Side-chain swaps in a nanobody directed at a bacterial GntR-type domain

Target, a bacterial HTH gntR-type domain-containing protein: MQWTNDQPIYQQVRDHVVSLIIDGVLDAGEPIPSVRQMAVEGGVNPLTVSKAYQELVDLKIVENRRGLECL

Starting nanobody (VHH): QVQLVESGGGLVQAGGSLRLSCAASGSTSSIDVMGWYRQAPGKERELVAAIFIGRGTTYYADSVKGRFTISRDNAKNTVYLQMNSLKPEDTAVYYCAAYDRLRRRSYWGQGTQVTVSS

Predicted starting complex, target first:
């Protein structure tokens, strides 16, 4: 995963998750990668991933049931 | 099968507006999310906006928030992207995409060119 310098990384992580949904990598009711998993794979601070994920929860694109899941 | 056809692209001066349309035809009843991507020359394709069909939730890349609006006409199976306050950096080929949950398949349009001149 490569990040650009032209916007904050948490915004790019957030956009990436939405793209995974449109690409069919993540389906409704399926868990998204954990904060730790995404942080390791993307080479980013876990707090940055948590910020992106919280915004997805606030937008009701994912929900917290047994971990974060696509809605 | 699903077919997506984009329209509405063109040449516009900075500060202007365009409205893109994406008409979905075929077996569209299980499409649960549609969105717009764009790709400028020499750059990676990037997400612009998405609409989740069931809840009507919309999503925007921060670079377009407040300027672009995604909407849907359920009766016509058509998704729109209203683009206001256009900037030269919005110049790209815009692609419509959709995900069919039942078939577990994504579909893409051919793209429509948007060129914003200074």

The site was a mostly helical surface on which the target's hydrophobic V18, I21, I22, L59 and I61 were accompanied by R14, D15 and S19 and by a loop bearing G24, D27 and A28. The binder met it with all three CDRs and with framework residues Y37, L47 and D62. Numbering runs sequentially along each chain and follows no antibody scheme. All structures and outcomes here were computed, and none was tested experimentally. Each design was made from and compared with the best so far, called the baseline.

The first design, T57->S in CDR2, left predicted affinity about the same. The threonine had only grazed the target's L59, K60 and I61, and serine still brushed L59 and K60. The methyl group that distinguishes the two apparently mattered little here, and the starting sequence remained the baseline.

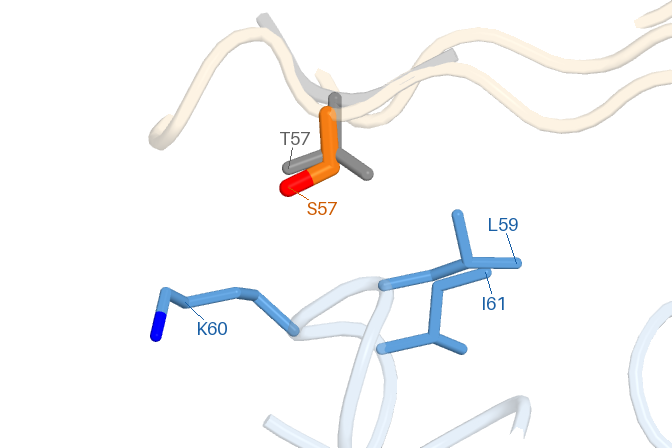
T57->S beside target L59, K60 and I61, with the old side chain in gray, the new one in orange and target residues in blue. Each close-up shows one of several predicted models, with close polar atoms joined by dashes; only those that persist from model to model count as bonds in the text.

Y59->K, also in CDR2, was predicted to impair binding severely. The tyrosine had hydrogen-bonded to the target's R14 and D15, including the D15 backbone, while resting against both and against V18, L59 and I61. With lysine, no reliable bound arrangement emerged. A flexible cation probably could not replace a ring that served polar and hydrophobic neighbours at once.

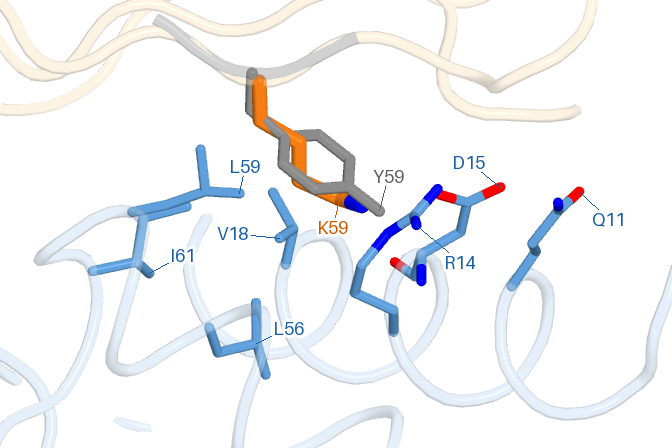
Y59->K, superimposed on the baseline pose, near target R14, D15, V18, L59 and I61.

When Y59->F was paired with Y99->W in CDR3, predicted affinity fell steeply. Phenylalanine lacks the hydroxyl that Y59 offered to target R14 and D15, and tryptophan is bulkier than Y99, which had lain against target I22, G24 and D27. The binder could not be placed with confidence, and the loss could not be assigned to either swap alone.

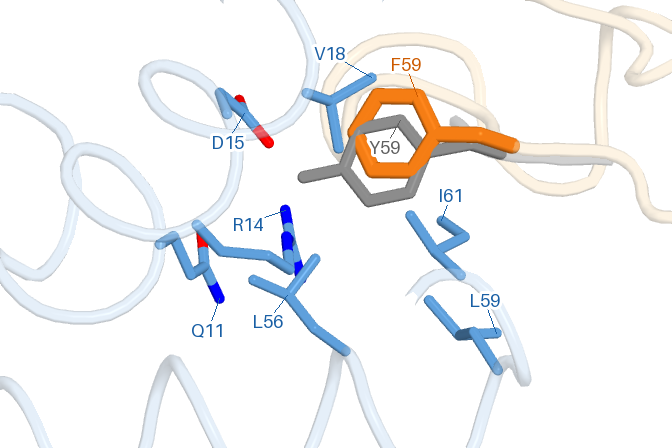
Y59->F among target residues including R14, D15 and V18.

Y99->D on its own also caused a large fall in predicted affinity. It removed the ring that had covered target I22, G24 and D27, and the binding geometry became uncertain. Aspartate offers little surface to an isoleucine, and its negative charge may have been repelled by the target's D23 and D27.

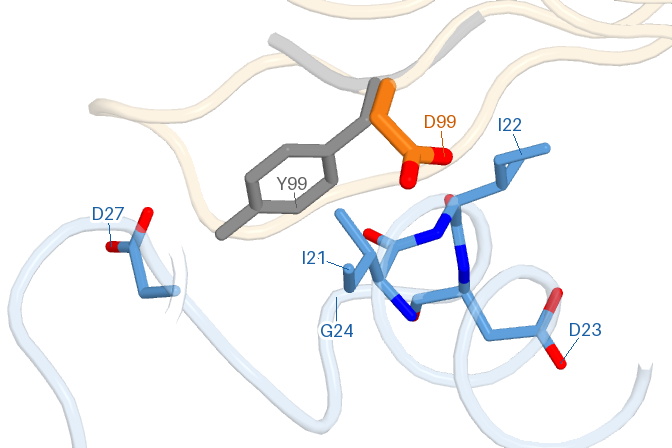
Y99->D, overlaid on the baseline pose, with target I21, I22, D23, G24 and D27.

Further along CDR3, S106->V was predicted to impair binding greatly. Serine had formed hydrogen bonds to the backbone of target I22 and D23. A valine side chain cannot make such bonds, and its branching may also have crowded the site, although there was no dependable pose in which to check this.

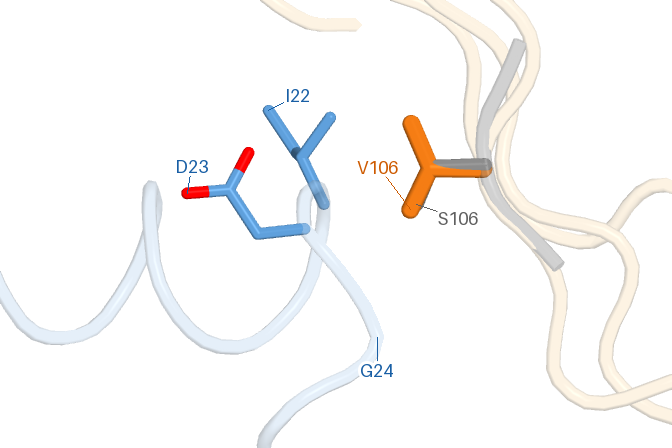
S106->V next to target I22, D23 and G24.

Predicted affinity fell sharply with Y59->V, and the complex could not be modelled reliably. Valine is hydrophobic, but it has no hydroxyl for target R14 and D15 and was probably too short to cover target V18, L59 and I61 as the tyrosine had.

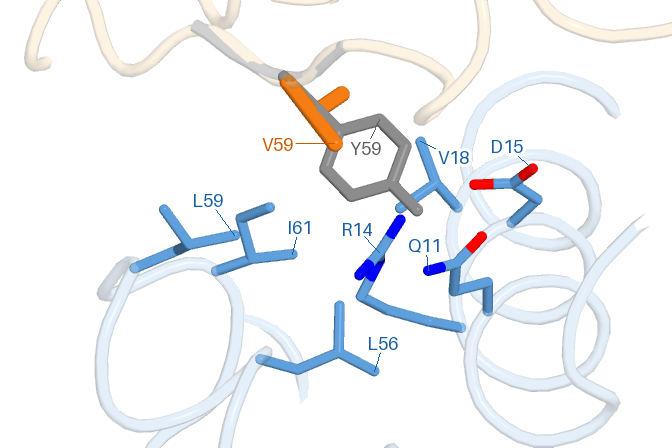
Y59->V, placed on the baseline pose, facing target R14, D15, V18, L59 and I61.

The CDR2 swap R55->V lowered predicted affinity. Arginine had made glancing contact with target K60 and L71, whereas valine grazed only K60. Elsewhere, binder F52 gained packing against target V18, and binder T57 gained a hydrogen bond to the backbone of target L59. These contacts did not readily explain the decline, and R55 was retained.

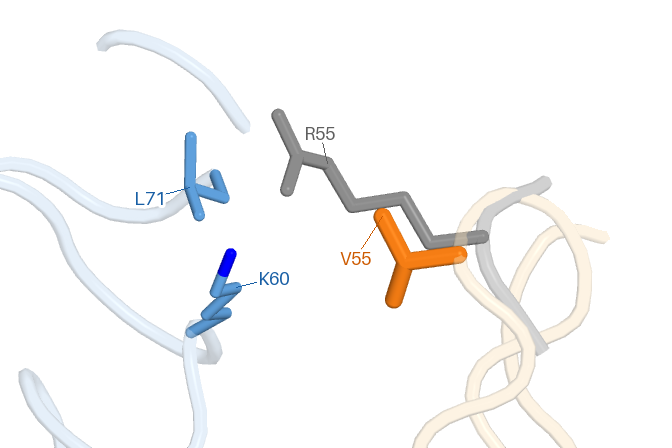
R55->V with target K60 and L71.

Combining Y59->W with Y99->F was predicted to impair binding heavily. Both positions stayed aromatic, yet no convincing pose was found. Tryptophan may have been unable to reproduce the hydrogen bonds of Y59 to target R14 and D15, but its effect could not be separated from the loss of the Y99 hydroxyl near target D27.

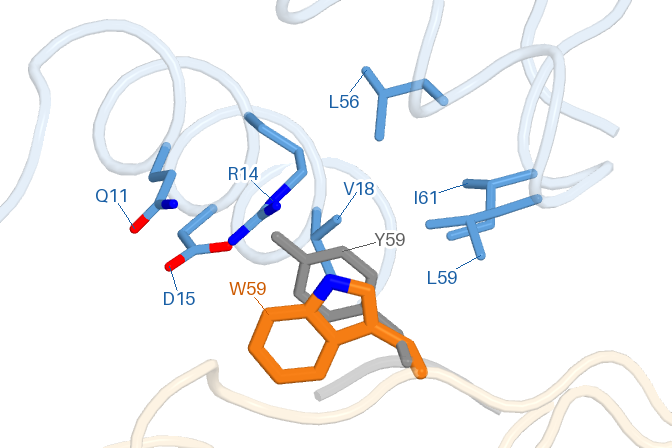
Y59->W at the target surface formed by R14, D15, V18, L59 and I61.

With Y99->R, predicted affinity rose. Where tyrosine had simply rested on target I22, G24 and D27, arginine lay against I21 and I22 and hydrogen-bonded to the target backbone at I21 and L26. Its long stem plausibly preserved hydrophobic contact while its tip supplied hydrogen-bond donors. A positive charge should also suit this acidic region, consistent with the poor result for aspartate. This design became the baseline.

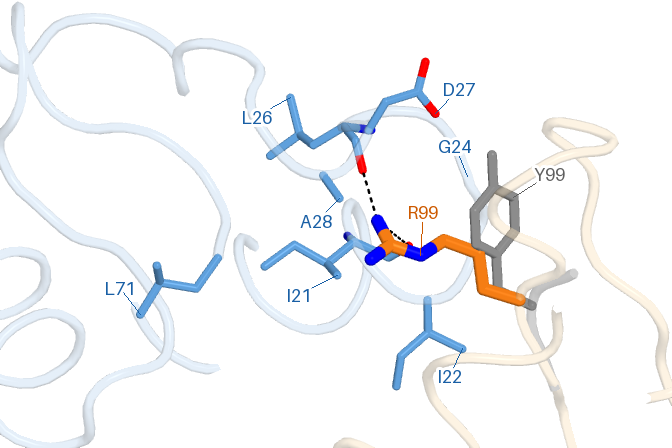
Y99->R near target I21, I22, G24, L26 and D27.

On that background, Y59->M brought a large drop in predicted affinity. Methionine still packed against target R14, D15 and V18, but it lost the tyrosine's hydrogen bonds and its contact with target L59 and I61. Binder F52 also came away from target I21. New packing of binder T57 against target L59 and a hydrogen bond from binder D62 to target Q11 did not compensate, which suggested that partial hydrophobic coverage was insufficient at this position.

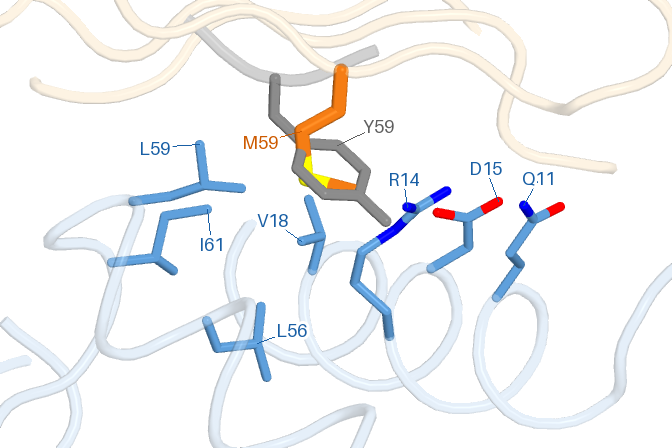
Y59->M alongside target Q11, R14, D15, V18, L59 and I61.

G35->Y in CDR1, made together with S106->K, was predicted to weaken binding greatly. The glycine had scarcely reached target I22, while the serine in this baseline had bonded to the backbone of target I22, D23 and G24 and nestled against D23. Both swaps added bulk near target I22, and either could have led to the poorly defined pose that resulted.

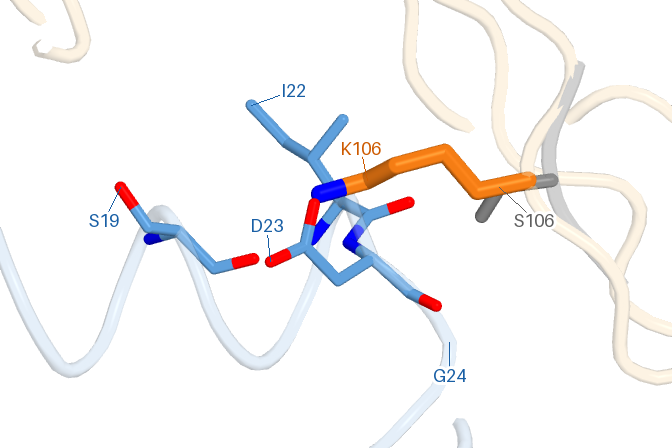
S106->K, superimposed on the baseline pose, beside target S19, I22, D23 and G24.

The pair D32->V in CDR1 and R101->K in CDR3 was predicted to improve binding. Lysine kept the arginine's packing against target A28 and added a hydrogen bond to its backbone. D32 had only skimmed target A28, and valine made no consistent contact, though the swap removed a negative charge that had sat near target D27 in the starting design. Binder R99 also took over a salt bridge to target D27 from binder R104, giving up its packing with target I21 and its bond to the backbone of target L26. Better charge matching or the new hydrogen bond may have helped, but neither swap was tested alone. Both were carried forward with R99 as the new baseline.

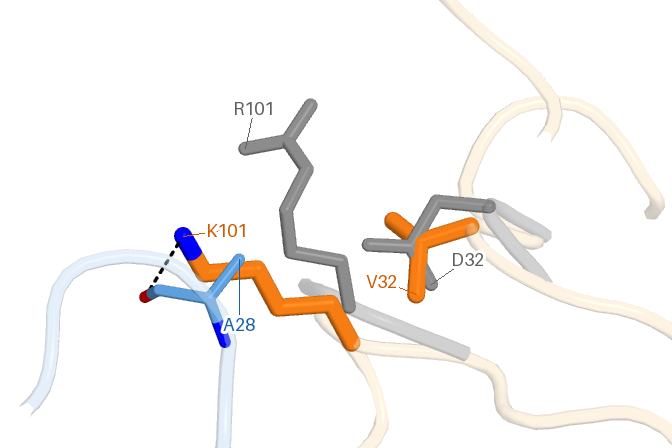
R101->K and D32->V with target A28.

Y59->K combined with S106->R sent predicted affinity far below this baseline. The swaps removed the hydroxyls that had engaged target R14 and D15 and the backbone of target I22 and D23, and the binder's placement was left unresolved. Because Y59->K had been very damaging by itself, this design said little about arginine at position 106.

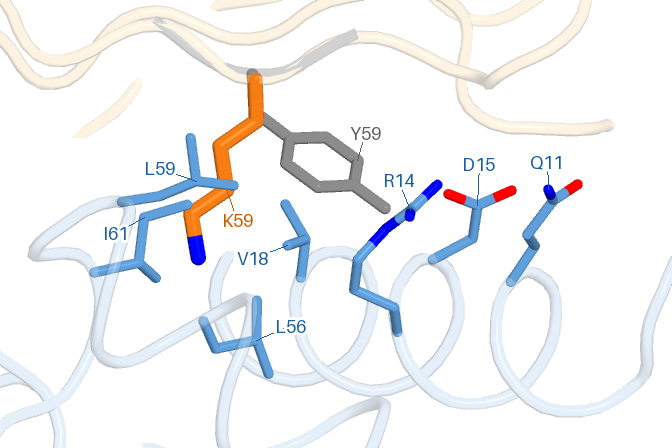
Y59->K, overlaid on the baseline pose, with target residues including R14, D15 and V18.

F52->Y in CDR2 was predicted to impair binding. Both rings packed against target I61, so the contacts offered no clear cause. One possibility was that the added hydroxyl lacked a polar partner in these hydrophobic surroundings.

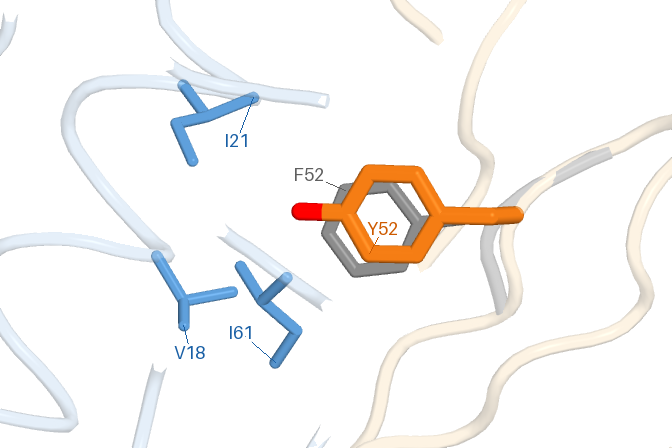
F52->Y near target V18, I21 and I61.

A steep fall in predicted affinity followed R99->Y with K101->G. The restored tyrosine lay against target I22, G24 and D27 and hydrogen-bonded to D27, while the salt bridge to that residue passed from binder position 99 back to binder R104. Glycine lost both the packing and the backbone hydrogen bond that K101 had made with target A28. The result agreed with the earlier preference for R99, although each swap's share remained unknown.

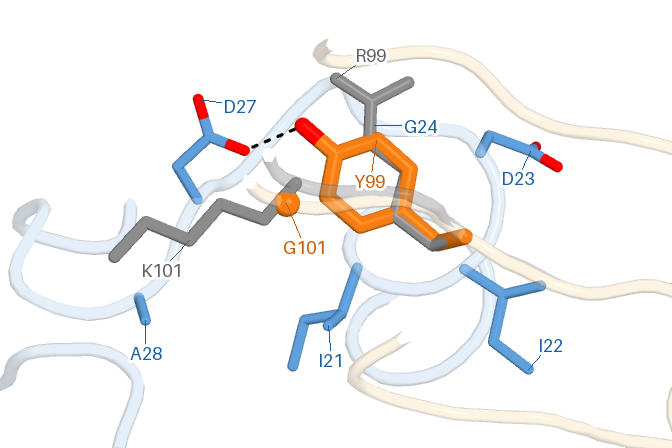
R99->Y and K101->G along target I22, D23, G24, D27 and A28.

S106->Y was predicted to impair binding severely, and it yielded no trustworthy model of the complex. Tyrosine retains a hydroxyl but carries it on a large ring, probably too far out to reproduce the serine's bonds to the backbone of target I22 and D23. As with the other replacements here, a larger side chain seemed to fit poorly.

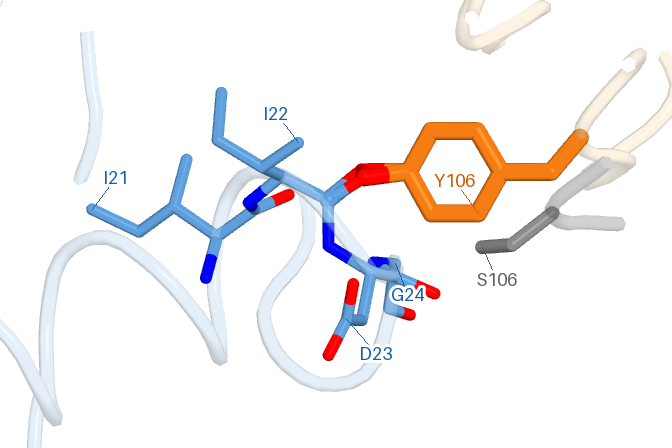
S106->Y beside target I21, I22, D23 and G24.

The best design overall carried D32->V, Y99->R and R101->K. Its predicted affinity was far above that of the starting nanobody, and its interface was modelled with confidence.

Final sequence: QVQLVESGGGLVQAGGSLRLSCAASGSTSSIVVMGWYRQAPGKERELVAAIFIGRGTTYYADSVKGRFTISRDNAKNTVYLQMNSLKPEDTAVYYCAARDKLRRRSYWGQGTQVTVSS

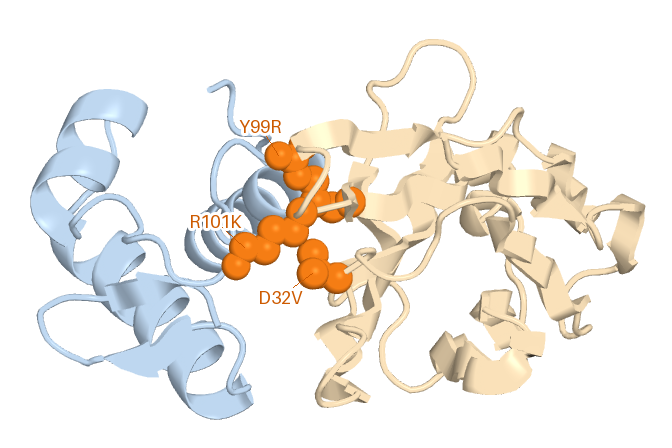
The whole final complex, with the target in pale blue, the binder in pale orange and the side chains from D32->V, Y99->R and R101->K as orange spheres.

Taken together, the predictions favored a binder that kept tyrosine at position 59, whose ring and hydroxyl served target R14, D15 and the adjoining hydrophobic patch, and a small serine at 106 against the backbone of target I22 and D23. They preferred arginine at 99, able both to lie along target I22 and to pair with D27, as well as phenylalanine over tyrosine at 52 and arginine over valine at 55. In the final model, binder R55 hydrogen-bonded to the backbone of target K60. Lysine at 101, reaching target A28, and an uncharged valine at 32 were supported only as a pair. Binder V33, Y37, L47 and D62 completed the modelled interface, contacting target I22, S19, V18 and R14 respectively, among others, but were never varied.

The predictions argued against an acidic residue at binder position 99, against added bulk at 106, and against replacing Y59, although other aromatic rings there were tried only alongside a second swap. They favored preserving the tyrosine and serine anchors while presenting long, positively charged side chains to the target loop around D27 and A28.